# Reviewing a minibinder against a DUF2203 family protein

The surface this binder covers on its target, a DUF2203 family protein from Actinomycetota, runs along neighboring helices and onto a short strand and nearby loops. It mixes hydrophobic and charged side chains, and the 72-residue binder meets it with its second and third helices. All structures and binding effects described here are predicted by computation rather than measured in a laboratory.

Target sequence: MSEEEEKPIRHFSAEEANALLPSVAPLVEELRDAHALMEERQDEVTESIPTNGGGAVHREFREATSRAAKALGGLEELGLVVRDPSSGLVDFPAVREGQEVFLCWRLGEPSVAWFHPPETGFAGREPL

Starting binder: MYEDYAKQFKEFFEELKKKGIPPGERASEVWIGMAKLAEKAEKSLDEDEADKILFELWKEFKEFRKELEEKQ

Predicted complex (target, then binder):
Amino acid sequence: MSEEEEKPIRHFSAEEANALLPSVAPLVEELRDAHALMEERQDEVTESIPTNGGGAVHREFREATSRAAKALGGLEELGLVVRDPSSGLVDFPAVREGQEVFLCWRLGEPSVAWFHPPETGFAGREPL
Amino acid sequence: MYEDYAKQFKEFFEELKKKGIPPGERASEVWIGMAKLAEKAEKSLDEDEADKILFELWKEFKEFRKELEEKQ
Repeated sequence: MSEEEEKPIRHFSAEEANALLPSVAPLVEELRDAHALMEERQDEVTESIPTNGGGAVHREFREATSRAAKALGGLEELGLVVRDPSSGLVDFPAVREGQEVFLCWRLGEPSVAWFHPPETGFAGREPL
Repeated sequence: MYEDYAKQFKEFFEELKKKGIPPGERASEVWIGMAKLAEKAEKSLDEDEADKILFELWKEFKEFRKELEEKQ
């Protein structure tokens, strides 16, 4: 018998989301960097024989995996949804005019300035 | 222990297929789940066993990603 997880979705105002960016941006940057390192090493890791604890490349990949998982966990603890690790795209759940939406932010953008309904994603985002 | 993680990996892929996640987002979702599963294995196993699981998991992810990209 498994227990149900009943964690309410945290909803953000644009002001709250922007206030969190100093905490969010470093985690997103770390996730993007760890993802890039893992992508760079993926062929080497998947083509070498893992013997005797592997070599430096396997250790680097393991460390990058740990960094990525840590950053993912930190973002999820803050209530964010990670959409694309490679570009650093995250969504903040929000309510706008009585409707569930996402406030959208991508690494490198100066502020949280966009939103989209759940069904359109990043491609359908509109200015706040 | 190794077989347990390989089974969890296969189950994770099947769940993503059932969710109907849009193709453009499936690769990111698979990668995120893979990273979490791989870290779990790393914390639970010694370096040799963790490296073997990482090798196999990411090898299968690489093949799965090719399928997703070819079906676009």

Every edit is to the binder, and each variant is built on the running best and compared with it.

## S28N

The S28N form of the binder is predicted to grip the target less tightly. The original serine, in helix 2, hydrogen-bonds to target D84. With asparagine the model finds no reliable pose, so contacts cannot explain the loss. The starting design remains the running best.

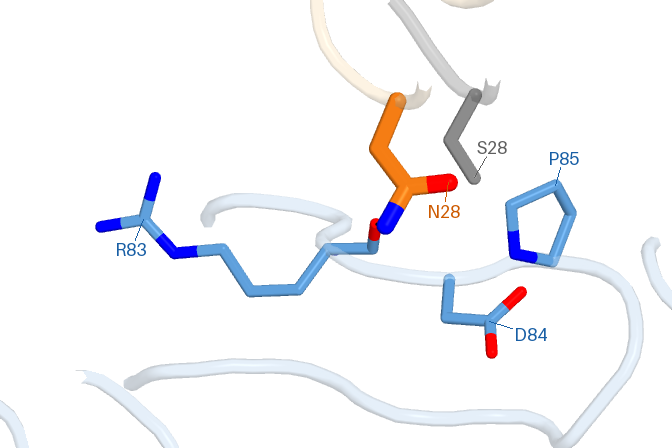
S28N beside target R83, D84 and P85, with the old side chain gray, the new one orange and target residues blue. Throughout, dashed lines are the polar contacts of just the one model drawn; the text follows the consensus of the predictions, so the two can differ.

## S28N and E39Q

Were the binder to take on S28N and E39Q together, the predicted result would be improved binding. N28 now rests against target D84 and P85, while binder Q39, like the glutamate before it, lies against target A69.

Only E39Q separates this variant from the previous one, so it makes the difference when N28 is present. A neutral amide may suit the nonpolar alanine better than a charge does. Both edits are carried forward.

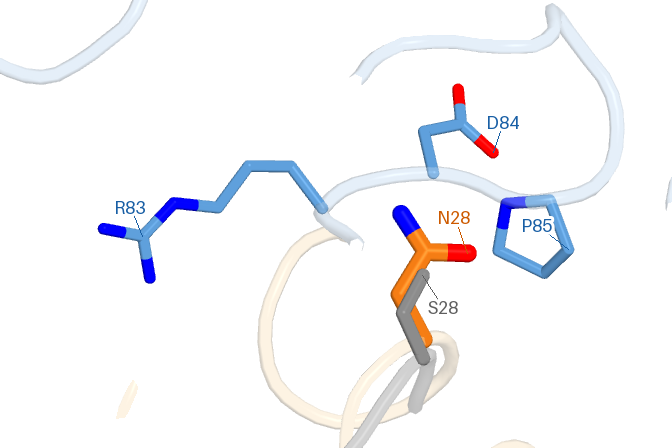
S28N with target R83, D84 and P85.

## A35V

The modeled complex suggests that A35V tightens binding. The helix 2 alanine only grazes target T65, A69 and L72, whereas valine sits against A68 and A69. Those small target side chains probably leave room for a larger hydrophobic partner. Binder F55 also trades target T46 for H58 and F61. The edit is kept.

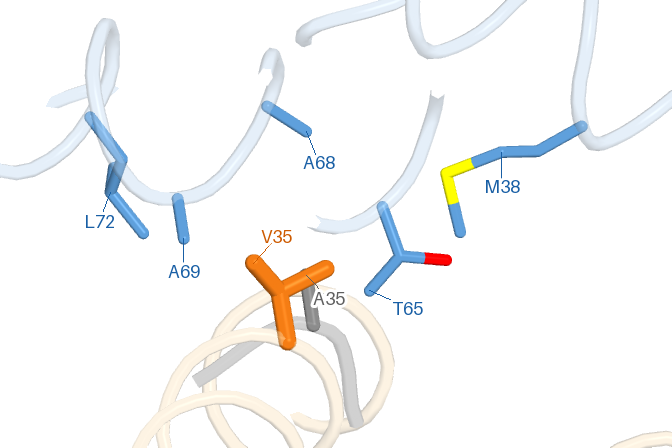
A35V among target M38, T65, A68, A69 and L72.

## N28D and R65L

What the N28D and R65L variant does to predicted binding is reduce it. In the running best, N28 hydrogen-bonds to the backbone of target R83. Aspartate loses that bond and brings a negative charge close to target D84. In helix 3, leucine gives up R65's salt bridge with target E39 and finds no steady partner. Either edit could be responsible, and neither is kept.

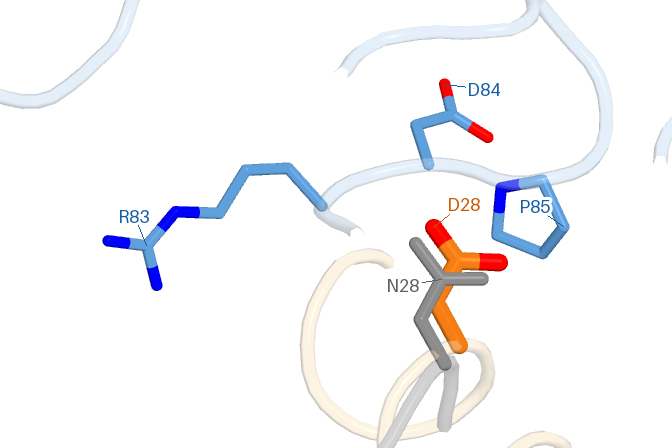
N28D near target R83, D84 and P85.

## K62N

The K62N form is expected to hold the target about as tightly as the running best. The helix 3 lysine forms a salt bridge with target D43 and a hydrogen bond with T46. Asparagine instead hydrogen-bonds to D43 and leans on target Q42, which apparently compensates for the lost charge. K62 stays.

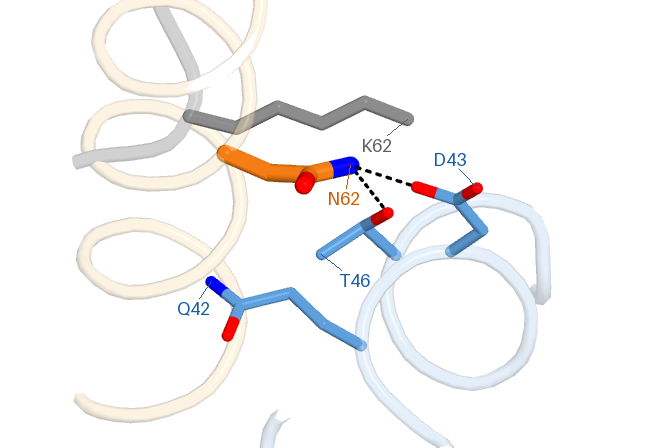
K62N with target Q42, D43 and T46.

## D51S

With D51S, the predicted result is essentially no change in binding. The helix 3 aspartate forms a salt bridge with target R62. Serine hydrogen-bonds to that arginine and to the backbone of target G53, and nestles against P50 and G53. Neighboring contacts rearrange too, and the exchange seems to come out even. D51 is retained.

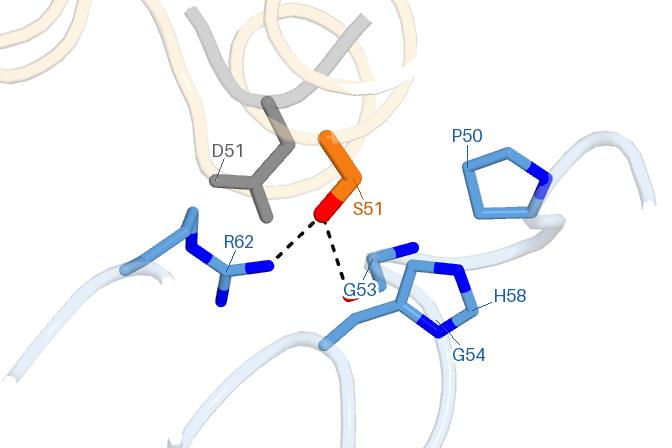
D51S near target P50, G53, H58 and R62.

## V35Q and L54D

The model suggests that V35Q with L54D loosens binding severely, and it offers no dependable pose. Beforehand, V35 contacts target A68 and A69, and L54 in helix 3 lies against target F61 and R62. Polar groups in these snug sites would plausibly shed water without adequate compensation, though the separate effects are unknown. Both edits are dropped.

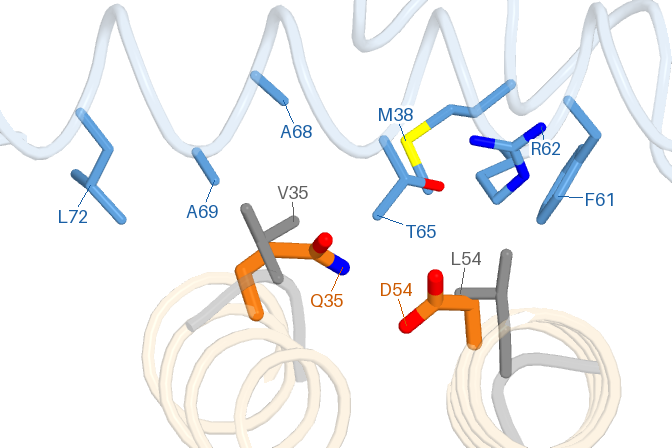
V35Q and L54D with target F61, R62, A68 and A69.

## F61I and R65E

The F61I and R65E variant greatly reduces predicted binding. Binder F61, in helix 3, only brushes target Q42, while R65 pairs with target E39. Neither replacement makes a lasting contact. The pose shifts, parting binder N28 from target R83 and P85, and binder I32 from target V82.

Reversing the charge that faces target E39 is a plausible cause, but F61I may also contribute. The running best is unchanged.

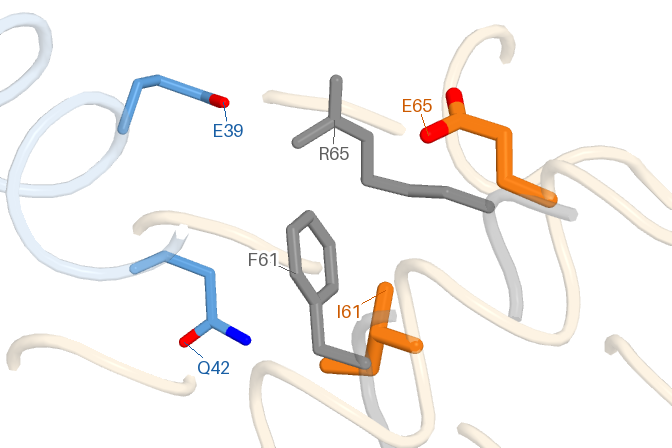
R65E and F61I with target E39 and Q42.

## W31F

The W31F form is predicted to grip less tightly. The helix 2 tryptophan spans target L31, H35, M38, A68 and P85, and phenylalanine no longer reaches L31 or A68. The smaller ring probably underfills this largely hydrophobic pocket. W31 stays.

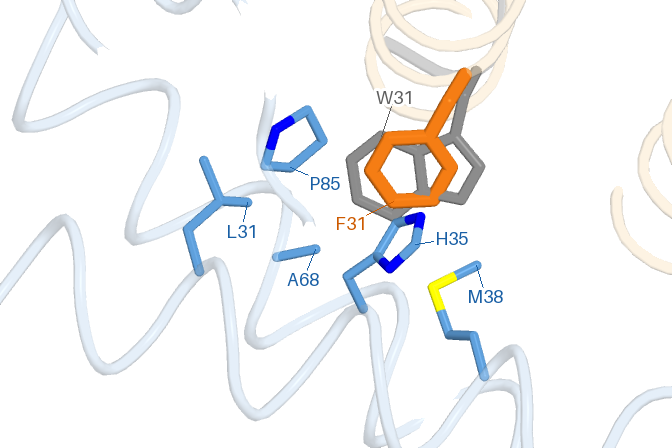
W31F among target L31, H35, M38, A68 and P85.

## F61D

Were the binder to take on F61D, the expected result would be a loss of binding. Aspartate turns a glancing contact with target Q42 into a hydrogen bond, and binder K62 gains a salt bridge with target E47. These gains do not explain the outcome. Phenylalanine may support the binder's own fold, or an acid may be unwelcome so near the target's acidic helix. The edit is discarded.

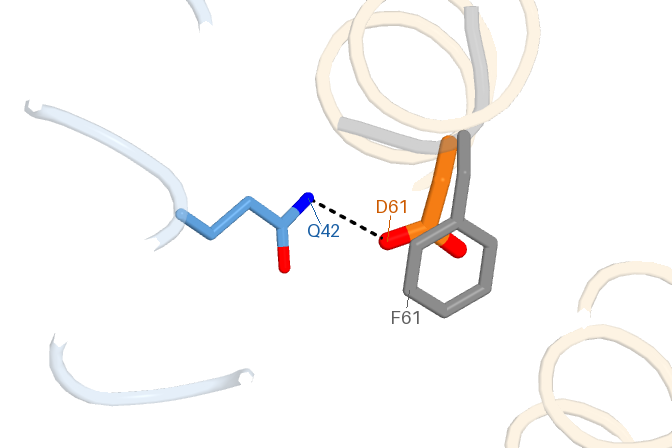
F61D beside target Q42.

## E42I

The modeled complex suggests that E42I strengthens binding. In the running best, this helix 2 glutamate only skims target R62 and S66. Isoleucine settles against R62 and T65, probably using the nonpolar parts of those side chains. Binder Q39 also gains a hydrogen bond to target S66, while some helix 3 contacts rearrange. This variant becomes the running best.

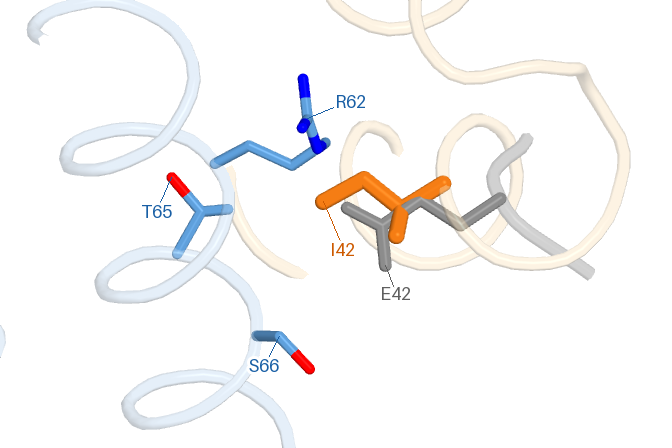
E42I with target R62, T65 and S66.

## K36M and E47L

What K36M with E47L does to predicted binding is next to nothing. In helix 2, methionine exchanges the lysine's salt bridge with target E76 for contact with A69 and L72. In helix 3, leucine still lies against target R62 but loses the glutamate's salt bridge to it. Hydrophobic contact may offset the losses, or those bridges may contribute little. Neither edit is kept.

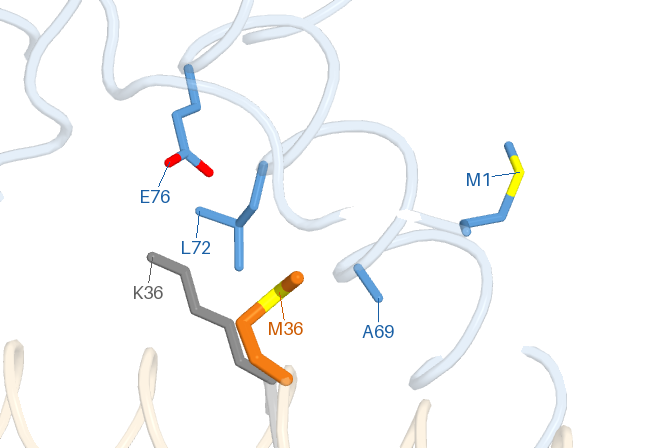
K36M near target A69, L72 and E76.

## M34A and F55Q

The form carrying M34A and F55Q is predicted to grip more tightly. Binder position 34, in helix 2, has no stable target contact before or after. In helix 3, F55 lies against target T46, S48, I49 and P50, whereas glutamine touches V45 and hydrogen-bonds to the backbone of V45 and S48.

An amide could suit the exposed backbone where this target helix ends. However, M34A might act through the binder's fold, so the gain belongs to the pair. Both edits are carried forward.

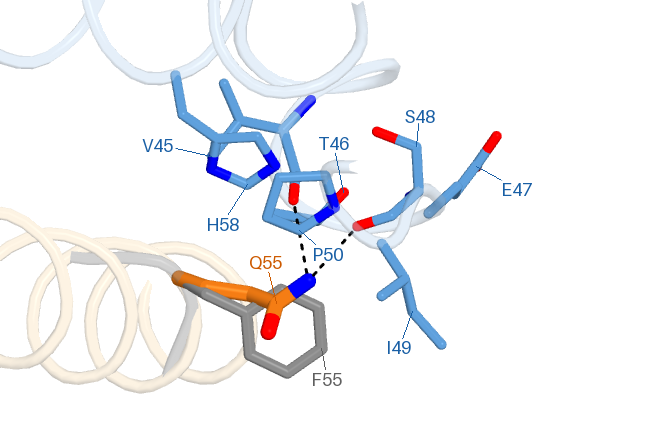
F55Q with target V45, T46, S48, I49 and P50.

## I21L and W58F

Adding I21L and W58F would leave predicted binding about the same. Binder position 21 sits in a loop and makes no steady target contact with either side chain. In helix 3, phenylalanine keeps the tryptophan's contacts with target M38 and F61 but loses Q42, while binder V35 gains M38. A smaller aromatic ring seems sufficient here. The running best stands.

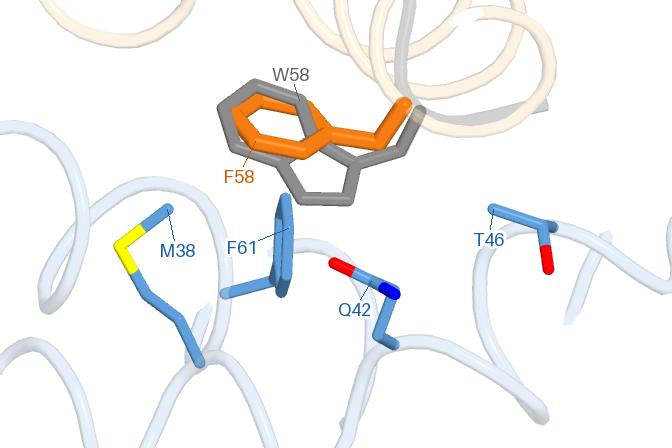
W58F with target M38, Q42 and F61.

## E47V

The model suggests that E47V does not appreciably change binding. Valine loses the glutamate's salt bridge and hardly reaches target R62. Together with the variant containing E47L, this implies that the bridge is dispensable, perhaps because binder D51 also pairs with that arginine. Binder E47 remains.

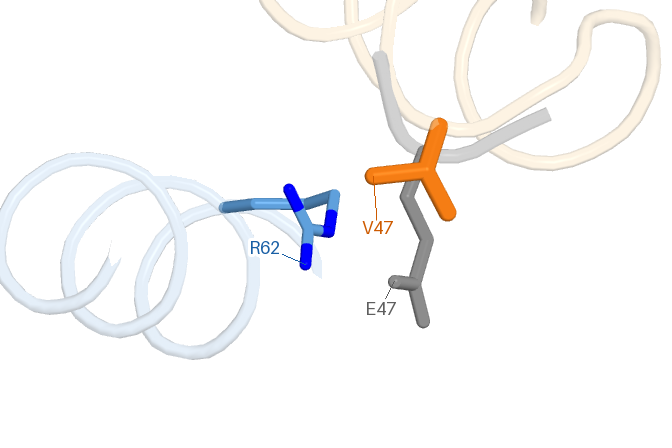
E47V beside target R62.

## I32L and I53T

The I32L and I53T variant has essentially no effect on predicted binding. Leucine in helix 2 meets target L72 and V82 just as isoleucine does, suggesting that either shape fits. Binder position 53, in helix 3, has no consistent target partner either way. Binder K36 gains contact with target L72, while V35 loses it and Q39 parts from target S66. The edits are not kept.

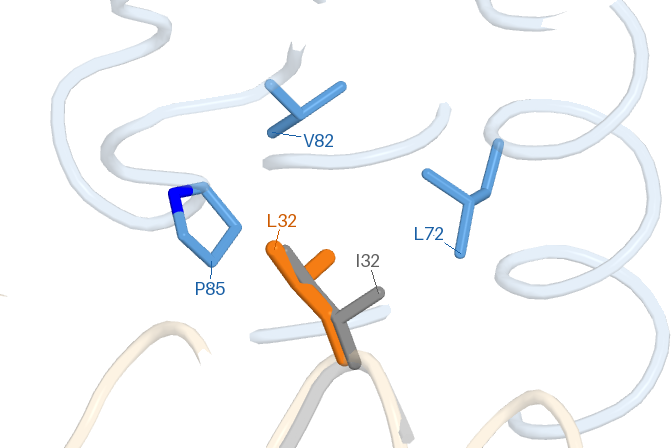
I32L with target L72, V82 and P85.

## The resulting design

The best design overall carries S28N, M34A, A35V, E39Q, E42I and F55Q. It is predicted to bind far better than the starting design, and its modeled interface is confident.

Final binder: MYEDYAKQFKEFFEELKKKGIPPGERANEVWIGAVKLAQKAIKSLDEDEADKILQELWKEFKEFRKELEEKQ

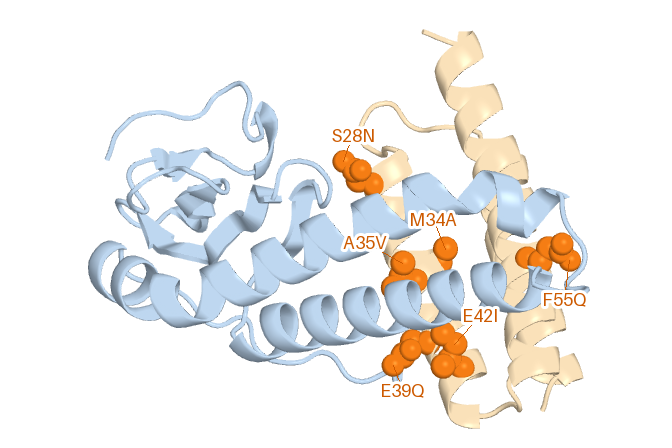
The whole final complex, with the target pale blue, the binder pale orange and side chains that differ from the start as orange spheres.

## What this target wants from a binder

The predictions favor a hydrophobic center. On helix 2, that means tryptophan at binder position 31 for the pocket around target M38, valine at 35 against target A68 and A69, and isoleucine at 42 against target R62 and T65. Isoleucine or leucine at 32 covers target L72 and V82. On helix 3, L54 and an aromatic residue at 58 cover target F61.

Around that center, they favor neutral amides: binder N28 by target R83 and D84, provided Q39 accompanies it, and Q55 by the backbone of target V45 and S48, tested only with M34A. Binder F61 and R65, the latter facing target E39, are best retained, since every variant replacing either is predicted to bind less well. The charges at binder positions 36, 47, 51 and 62 appear replaceable.

The predictions argue against a smaller ring at binder position 31 and aspartate at 61. On the evidence of paired edits only, they also discourage acids at 28 and 65, which face target acids, and polar replacements at 35 and 54.